Student: The target is the DAPG hydrolase PhiG domain-containing protein from Eubacteriales.

Target sequence: MIFNAGQRKTYKEGEKRIYFEKVPYTEVERVPVPALEIHEKFKDKNYIVTSDVNEYIPGVTAEMVDWWWANMEKGYHLWAPGEHYGFDWIVPPCEVGYEGSVEASYEFDPCNPIPITRLNMSAYPFTDCYEHCWLSTFELEDGDMILVHMYQDEKDGIFWRSVVFLEKEVYEKNGTPFENIPEFPDHMKYESGRLNAFLPQLYELWKGHPDPWENVQYDLTTEQNPDGTWKHIYPNLAPTL

Starting minibinder: MLSEEEREELIIKLLEKHIDDIESLDDAFEYLKKNVGDPKEIREVIKKFLKEKGYPEQFKRRIAMKFFFFFMFRRR

Backbone model:
């Protein structure tokens, strides 16, 4: 069969291309990291830990990952081909900085984005964290889903941990308390295993490039409060504010 | 009132027609939400359908997650 490259769908303004890329899952070396007892901190609240993915990712630095959260429009589809299709900013970081920025992630659905709001750690205090943390919430019809990515430099890569907290009532309504949703941690393993395949090159390409969005350089490092909880330390540099 | 057997047949029929068309799959999910109702029941039939048809693991994950977010992010 000869591929006919001359036949292209014409896309209307704002219409996303639909492409389904069957890129092989790129396995990175995975080592156990100590499981943080994050579910113990939330078990007396209305949350259930539904995913807890721990990775060591060679060839990526925490600085690159901090940069990534402000620059996802530059290559979101490279992160998890076949599951990430596109990306828009609903509330861009150049307007508000890290906290309160809202991404529209075309994830699992090339036509309907998932809005994801970035949060300061003070909204959901954790007692265990890596040196860097990205915290977000998904606005669900019946409550919250919270996604945490925490990471820190380690030798020639990073330790990486992703945790999903789902409100117990939401979990019980849409699944049973006895059922797992293995597709979510499987997706997170796939995307984390892809970080070293694209992010170092993309970071180096763009770091010296004038950015028309004037994206904020995040410093999503964490600092522990006297009471043992954690907070972000970051410059919130909205260019027009 | 559809029996359990009739609900399963409806779900399978809509999946056979729409599973490969992402835009019309949303309409199928909306119809199933209104006419079957229980997301757990619908999800179990979807999982069985995908397994029996032998879809690749990445495709099955995509559909399962799309269904999950459809029922959780439903704003309209």

All structures and binding effects discussed here are computed predictions, not measurements.

What do the binder substitutions Ala64→Leu, Phe69→Lys and Met72→Gln do?

Tutor: The variant ranks far lower than the starting design, which remains our reference, the best so far. It cannot be placed reliably on the target. In the reference, Phe69 lies against target Phe108, Ile114 and Met145, Met72 against Leu140 and Asn174, and Ala64 against Glu183. A charged lysine probably suits its nonpolar surroundings poorly, though any of the substitutions could contribute.

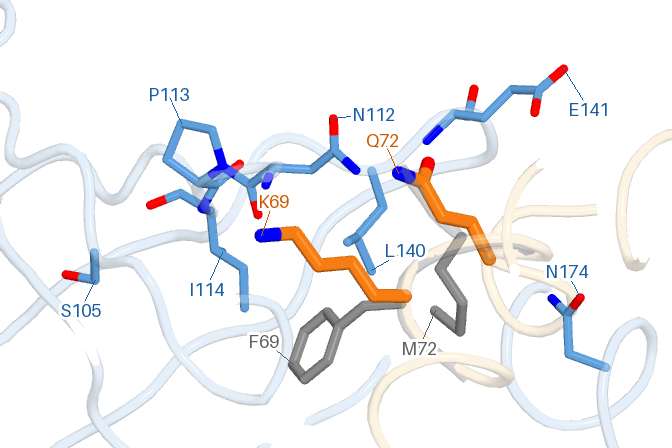
Phe69→Lys and Met72→Gln are overlaid on the reference pose near target Ile114, Leu140 and Asn174, with old side chains gray, new ones orange and target residues blue. These views use one predicted model apiece and draw its polar contacts as dashes; the text follows the consensus of the predictions, so the two can differ.

Student: What about Arg43→Ala, Ala64→Val and Phe73→Met?

Tutor: This ranks higher and becomes the reference. The binder shifts, and Ala43 meets target Phe178, where arginine only grazed residues 179 to 181. Val64 keeps the contact with target Glu183, while Met73 merely brushes the Ile114 and Leu140 patch that phenylalanine covered. These contacts don't clearly explain the gain.

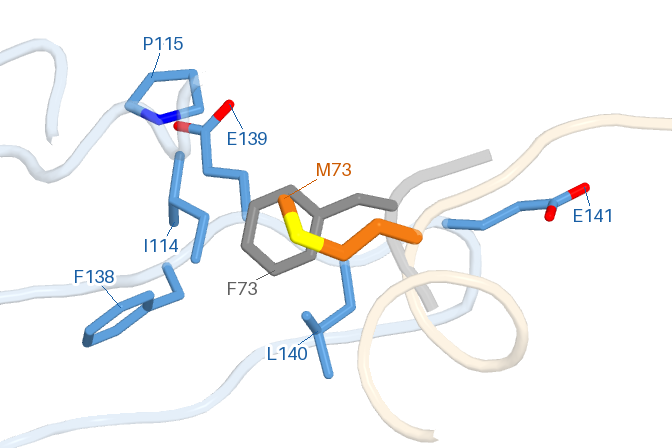
Phe73→Met is shown with target Ile114, Phe138 and Leu140.

Student: And Lys47→Arg with Arg74→Lys?

Tutor: The pair ranks higher, and both carry forward. Arg47 keeps the salt bridge to target Glu183 and adds a hydrogen bond to the Asn180 backbone. Arg74 hardly reached target Glu141, whereas Lys74 forms a salt bridge and a backbone hydrogen bond with Glu139. Charge is unchanged, so better geometry at either site may be responsible.

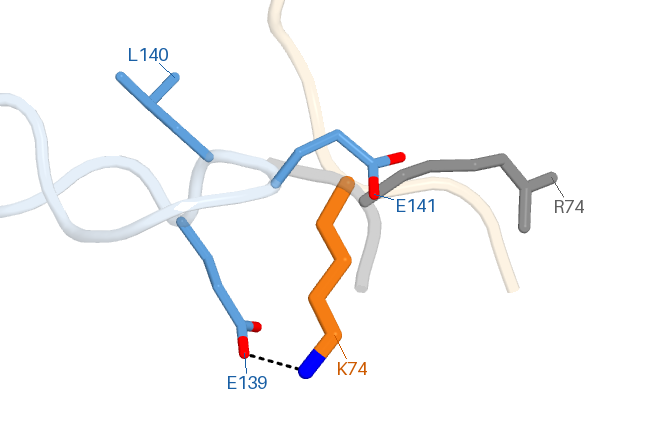
Arg74→Lys appears beside target Glu139, Leu140 and Glu141.

Student: What happens with Ala43→Arg, restoring the original residue?

Tutor: It ranks higher, giving a new reference. Ala43 has no lasting contact by this stage, but arginine hydrogen-bonds to the backbone of target Pro177 and Glu179 and rests against Ile181. Its long side chain, tipped with hydrogen-bond donors, seems well suited to that backbone. The earlier gain may therefore have come despite its removal.

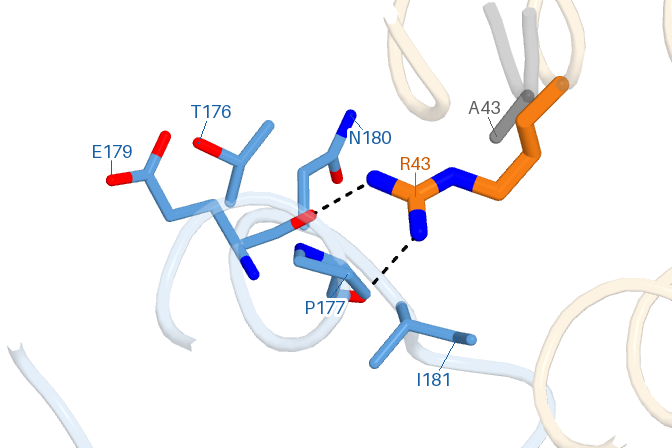
Ala43→Arg is drawn with target Pro177, Glu179 and Ile181.

Student: How do Glu23→Leu and Pro39→Asn fare?

Tutor: They rank lower, so the reference stands. Pro39, in the binder's third helix, sits against target Thr176 and Pro177, and asparagine holds neither. Leu23 also loosens glutamate's contact with target Cys111. Either loss could matter, and a new salt bridge from binder Lys33 to target Glu141 apparently doesn't compensate.

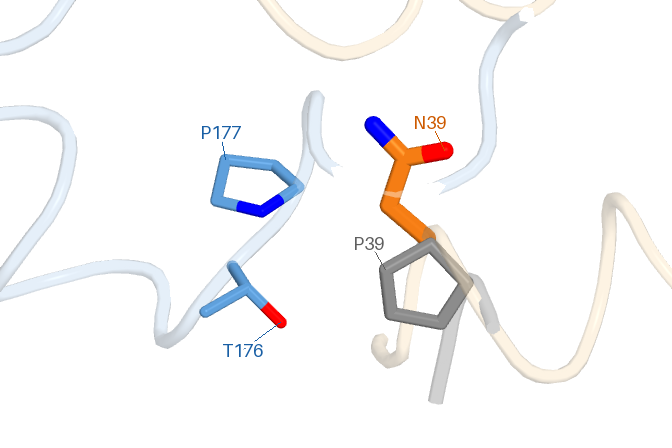
Pro39→Asn is shown near target Thr176 and Pro177.

Student: What of Pro39→Ala, Met65→Phe and Phe68→Trp?

Tutor: That variant ranks far lower. Met65 and Phe68, on the fourth helix, both touch target Ile181 and Phe184. Their replacements leave those partners, with Phe65 reaching target His187 and Trp68 reaching Leu140 and Leu166. The binder shifts, Ala39 moves to target Asn174, and binder Arg43 loses its backbone hydrogen bonds. The extra bulk may force a poorer fit.

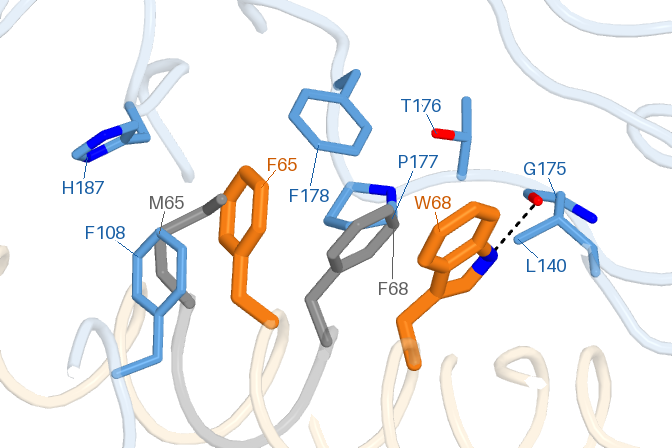
Phe68→Trp and Met65→Phe appear among target Phe108, Leu140, Pro177 and Phe178.

Student: And Lys66→Arg with Phe69→Tyr?

Tutor: Together they rank far lower. Arg66 preserves the salt bridge to target Asp109. Tyr69 still meets target Phe108 and Ile114 but loses Phe138, Met145 and Phe184 as the binder moves. A hydroxyl may be costly to bury in that nonpolar patch, although arginine could share the blame.

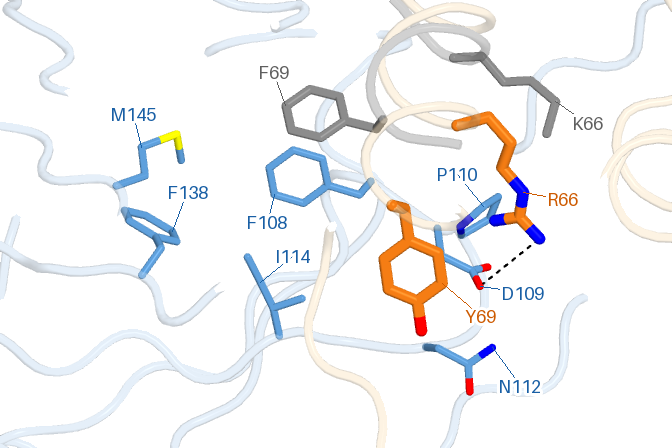
Phe69→Tyr and Lys66→Arg are drawn with target Phe108, Asp109, Ile114 and Phe138.

Student: Does Lys60→Gln change anything?

Tutor: The ranking is about the same, and the reference keeps lysine. Although position 60 is on the fourth helix, neither side chain steadily engages the target, which probably explains the tolerance. A backbone hydrogen bond appears between binder Met72 and target Glu141 without evident benefit.

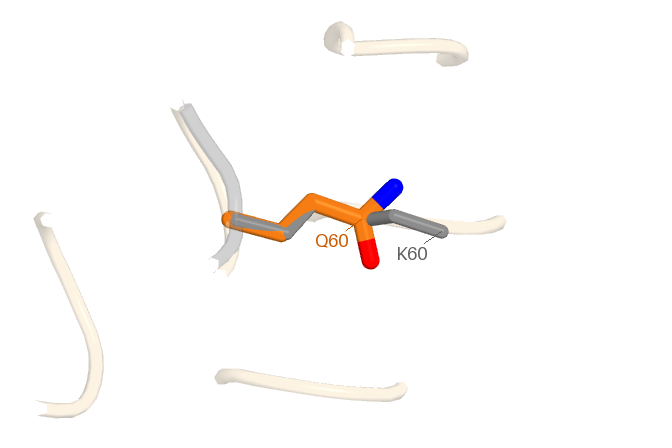
Lys60→Gln is shown with no target residue close enough to draw.

Student: What about Arg76→Lys?

Tutor: It ranks roughly level with the reference and isn't adopted. This is the binder's C-terminal residue, and neither version holds a target contact, so exchanging one positive side chain for another presumably matters little.

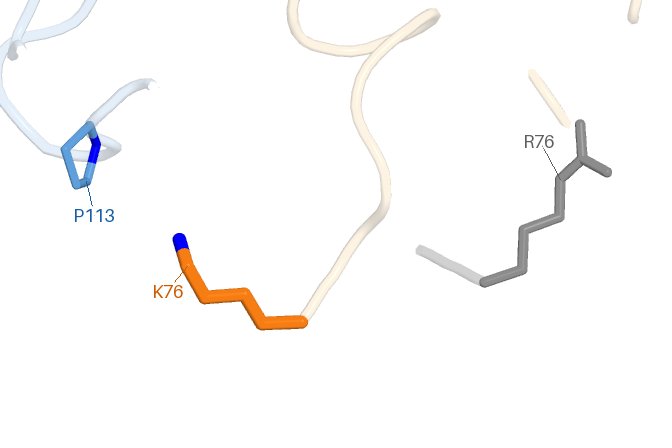
Arg76→Lys appears near target Pro113, with the old binder overlaid on the new pose.

Student: How about Ile22→Asp and Met72→Leu?

Tutor: This variant ranks higher and takes over as the reference. Leu72 keeps methionine's contacts with target Asn174, Pro177 and Phe178 but gives up Leu140, and binder Lys66 now touches target Phe108. Asp22 stays against target Pro110 while bringing a negative charge near Asp109, normally a drawback. Leucine may fit more snugly, but the contacts leave the cause unclear.

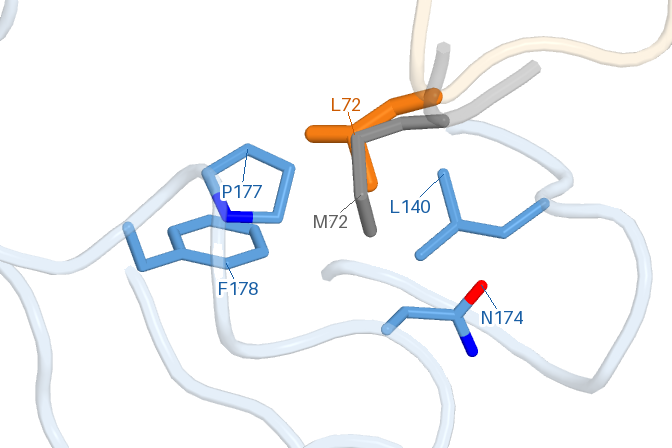
Met72→Leu is shown with target Leu140, Asn174, Pro177 and Phe178.

Student: What do Glu23→Met and Gln58→Asn do?

Tutor: They rank far lower. Gln58, early in the fourth helix, hydrogen-bonds to target Glu83, Tyr190 and the Pro81 backbone. Asparagine retains only the Glu83 bond, plausibly because its amide has less reach. Met23 also loses a faint contact with target Cys111, so the two effects can't be separated.

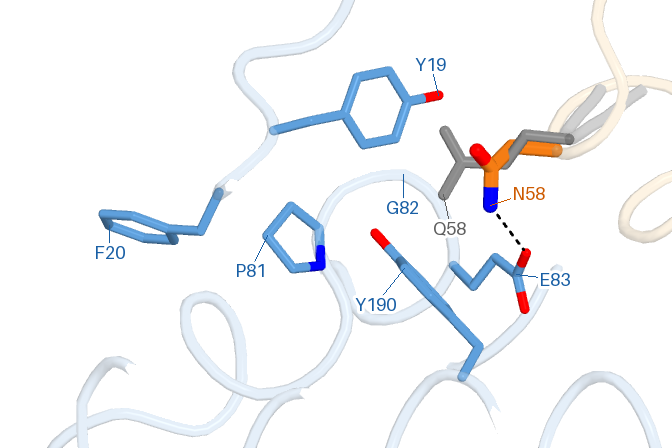
Gln58→Asn is drawn beside target Pro81, Glu83 and Tyr190.

Student: And Lys66→Glu?

Tutor: On its own, it ranks far lower. Glutamate still lies against target Phe108 and Asp109, but lysine's salt bridge to Asp109 gives way to neighbouring negative charges. Binder Asp22 also loses target Pro110. Replacing attraction with repulsion is the likely cause.

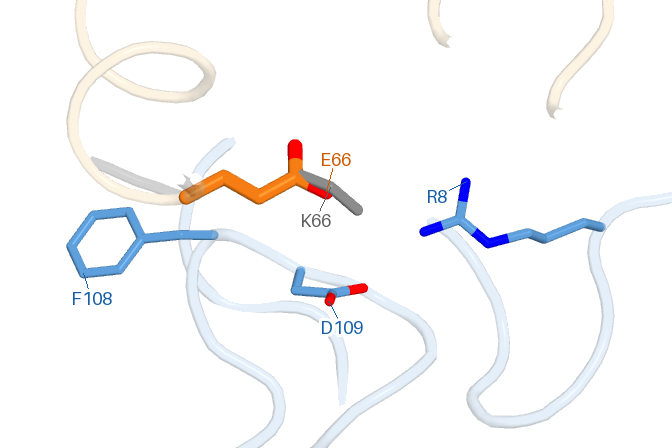
Lys66→Glu appears with target Arg8, Phe108 and Asp109.

Student: Where does Ile19→Gly with Glu23→Val rank?

Tutor: Far lower than the reference. Neither residue at loop position 19 has a steady target partner, and Val23 loses only a glancing contact with target Cys111. Yet the binder shifts, breaking the hydrogen bond from its Asp26 to target Asn112. Direct contacts explain little here; glycine may loosen the fold, or valine may disfavor the second helix.

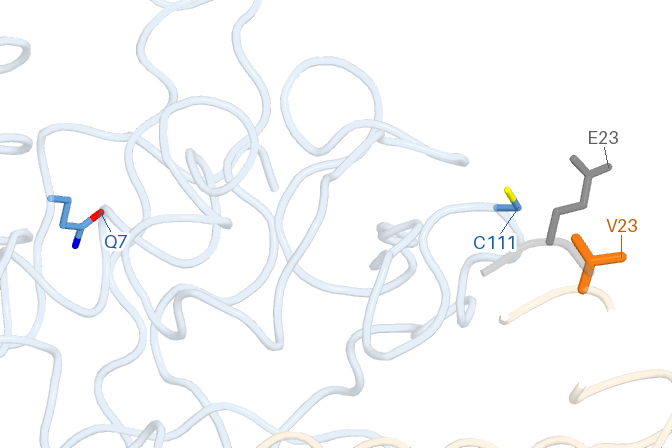
Glu23→Val is shown near target Gln7 and Cys111.

Student: What happens with Arg47→Lys, Glu57→Leu and Gln58→Ser?

Tutor: The combination ranks far lower. In a shifted pose, Lys47 lacks arginine's bonds to target Asn180 and Glu183, and Ser58 only grazes target Lys22, losing glutamine's hydrogen-bond network. Position 57 has no stable contact either way. Shorter side chains at 47 and 58 may leave the binder poorly anchored.

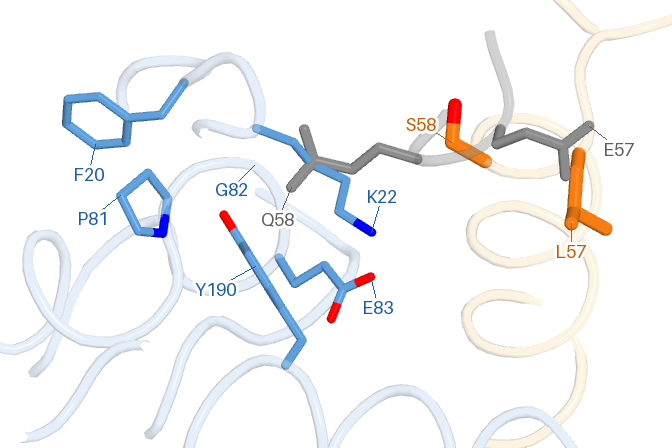
Gln58→Ser and Glu57→Leu are drawn with target Lys22, Pro81, Glu83 and Tyr190.

Student: And Val64→Ile with Met65→Glu?

Tutor: This ranks far lower, and no dependable bound arrangement emerges. In the reference, Val64 touches target Glu183, and Met65 nestles among Phe108, Ile181, Glu183 and Phe184. Glutamate would put a negative charge in a mostly nonpolar site beside another acid. That seems unfavorable, though isoleucine may also contribute.

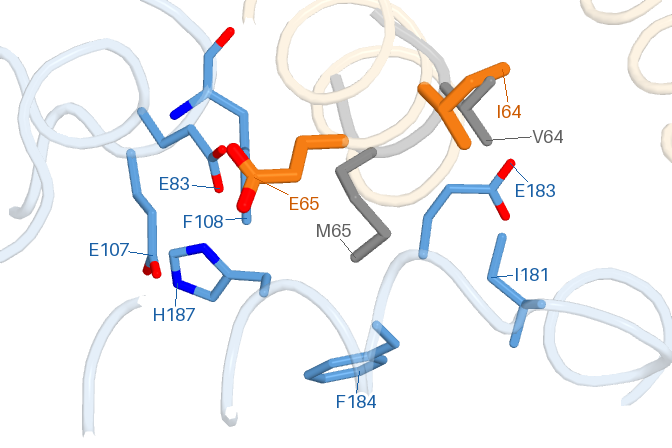
Met65→Glu and Val64→Ile are overlaid on the reference pose near target Phe108, Ile181, Glu183 and Phe184.

Student: How do Asp20→His and Arg62→Val compare?

Tutor: They rank lower. Arg62 lies along target Tyr85 and Phe108, hydrogen-bonding to the former and to the latter's backbone. Valine touches target Glu83 and Phe108, but its side chain cannot form such bonds. That loss is a plausible cause, although position 20, with no steady contact before or after, could act indirectly.

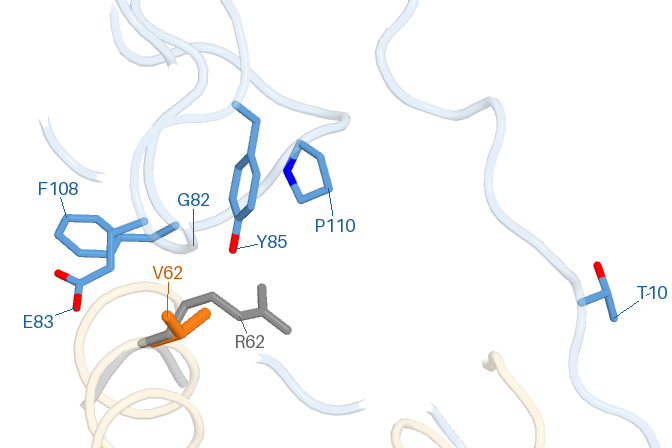
Arg62→Val appears beside target Glu83, Tyr85 and Phe108.

Student: What about Met65→Phe with Phe68→Gly?

Tutor: The result ranks far lower. Phe68 covers target Pro177, Phe178, Ile181 and Phe184, whereas glycine scarcely reaches Pro177. Phe65 keeps methionine's partners except target Glu183, and the binder shifts. Removing the ring probably leaves a gap and may weaken the helix, but Phe65 could be a poor fit too.

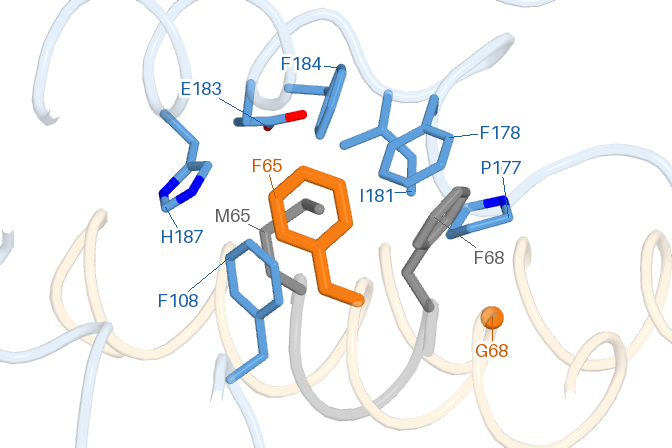
Met65→Phe and Phe68→Gly are shown among target Phe108, Pro177, Ile181 and Phe184.

Student: And Pro56→Ser, Phe59→Leu and Val64→Met?

Tutor: This variant ranks far lower. Positions 56 and 59 have no persistent target contacts in either design, and Met64 touches target Glu183 as valine does. Elsewhere, binder Pro39 and Lys40 let go of target Thr176. The local contacts don't account for the drop; altered packing within the binder is one possibility.

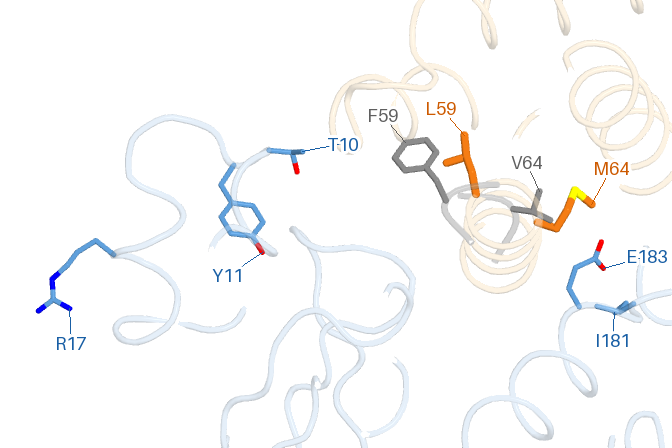
Val64→Met and Phe59→Leu are drawn with target Thr10, Tyr11, Ile181 and Glu183.

Student: Which design is best overall?

Tutor: The one carrying Ile22→Asp, Lys47→Arg, Ala64→Val, Met72→Leu, Phe73→Met and Arg74→Lys, with Arg43 restored. It ranks far higher than the start, and its interface is predicted with confidence.

Final sequence: MLSEEEREELIIKLLEKHIDDDESLDDAFEYLKKNVGDPKEIREVIRKFLKEKGYPEQFKRRIVMKFFFFFLMKRR

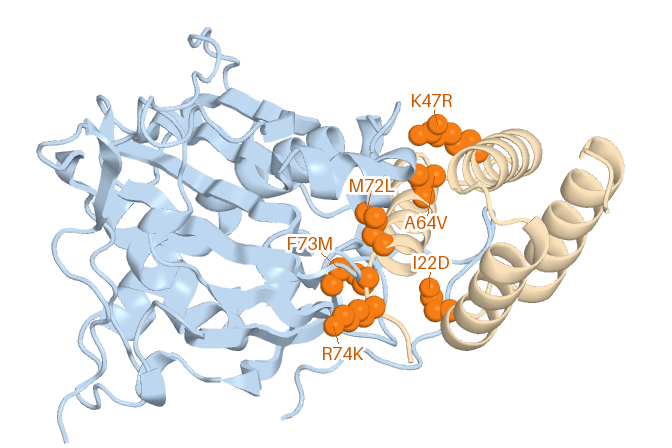
The final complex shows the target in pale blue and the binder in pale orange, with side chains that differ from the start as orange spheres.

Student: So what does this target want from a binder?

Tutor: The predictions favor a nonpolar face on the fourth helix. Binder Met65, Phe68, Phe69 and Leu72 cover a surface that includes target Phe108, Ile114, Pro177, Phe178, Ile181 and Phe184.

Around that core, they favor long polar side chains, mostly positive. The clearest evidence, from single substitutions, supports Arg43 bonding to the target backbone and Lys66 pairing with target Asp109. Combined substitutions suggest Arg47 for target Asn180 and Glu183, Gln58 for Pro81, Glu83 and Tyr190, Arg62 for Tyr85 and Phe108, and Lys74 for Glu139. Keeping Pro39 against target Thr176 and Pro177 also looks useful.

The predictions disfavor a negative charge at binder position 66. Less certainly, because those substitutions come in groups, they disfavor charges or a hydroxyl in the core, bulkier residues at 64, 65 or 68, glycine at 68, and shorter side chains at 58 or 62. They also suggest care with binder Ile19, Glu23 and Phe59, which make little or no target contact but may help hold the binding face in shape.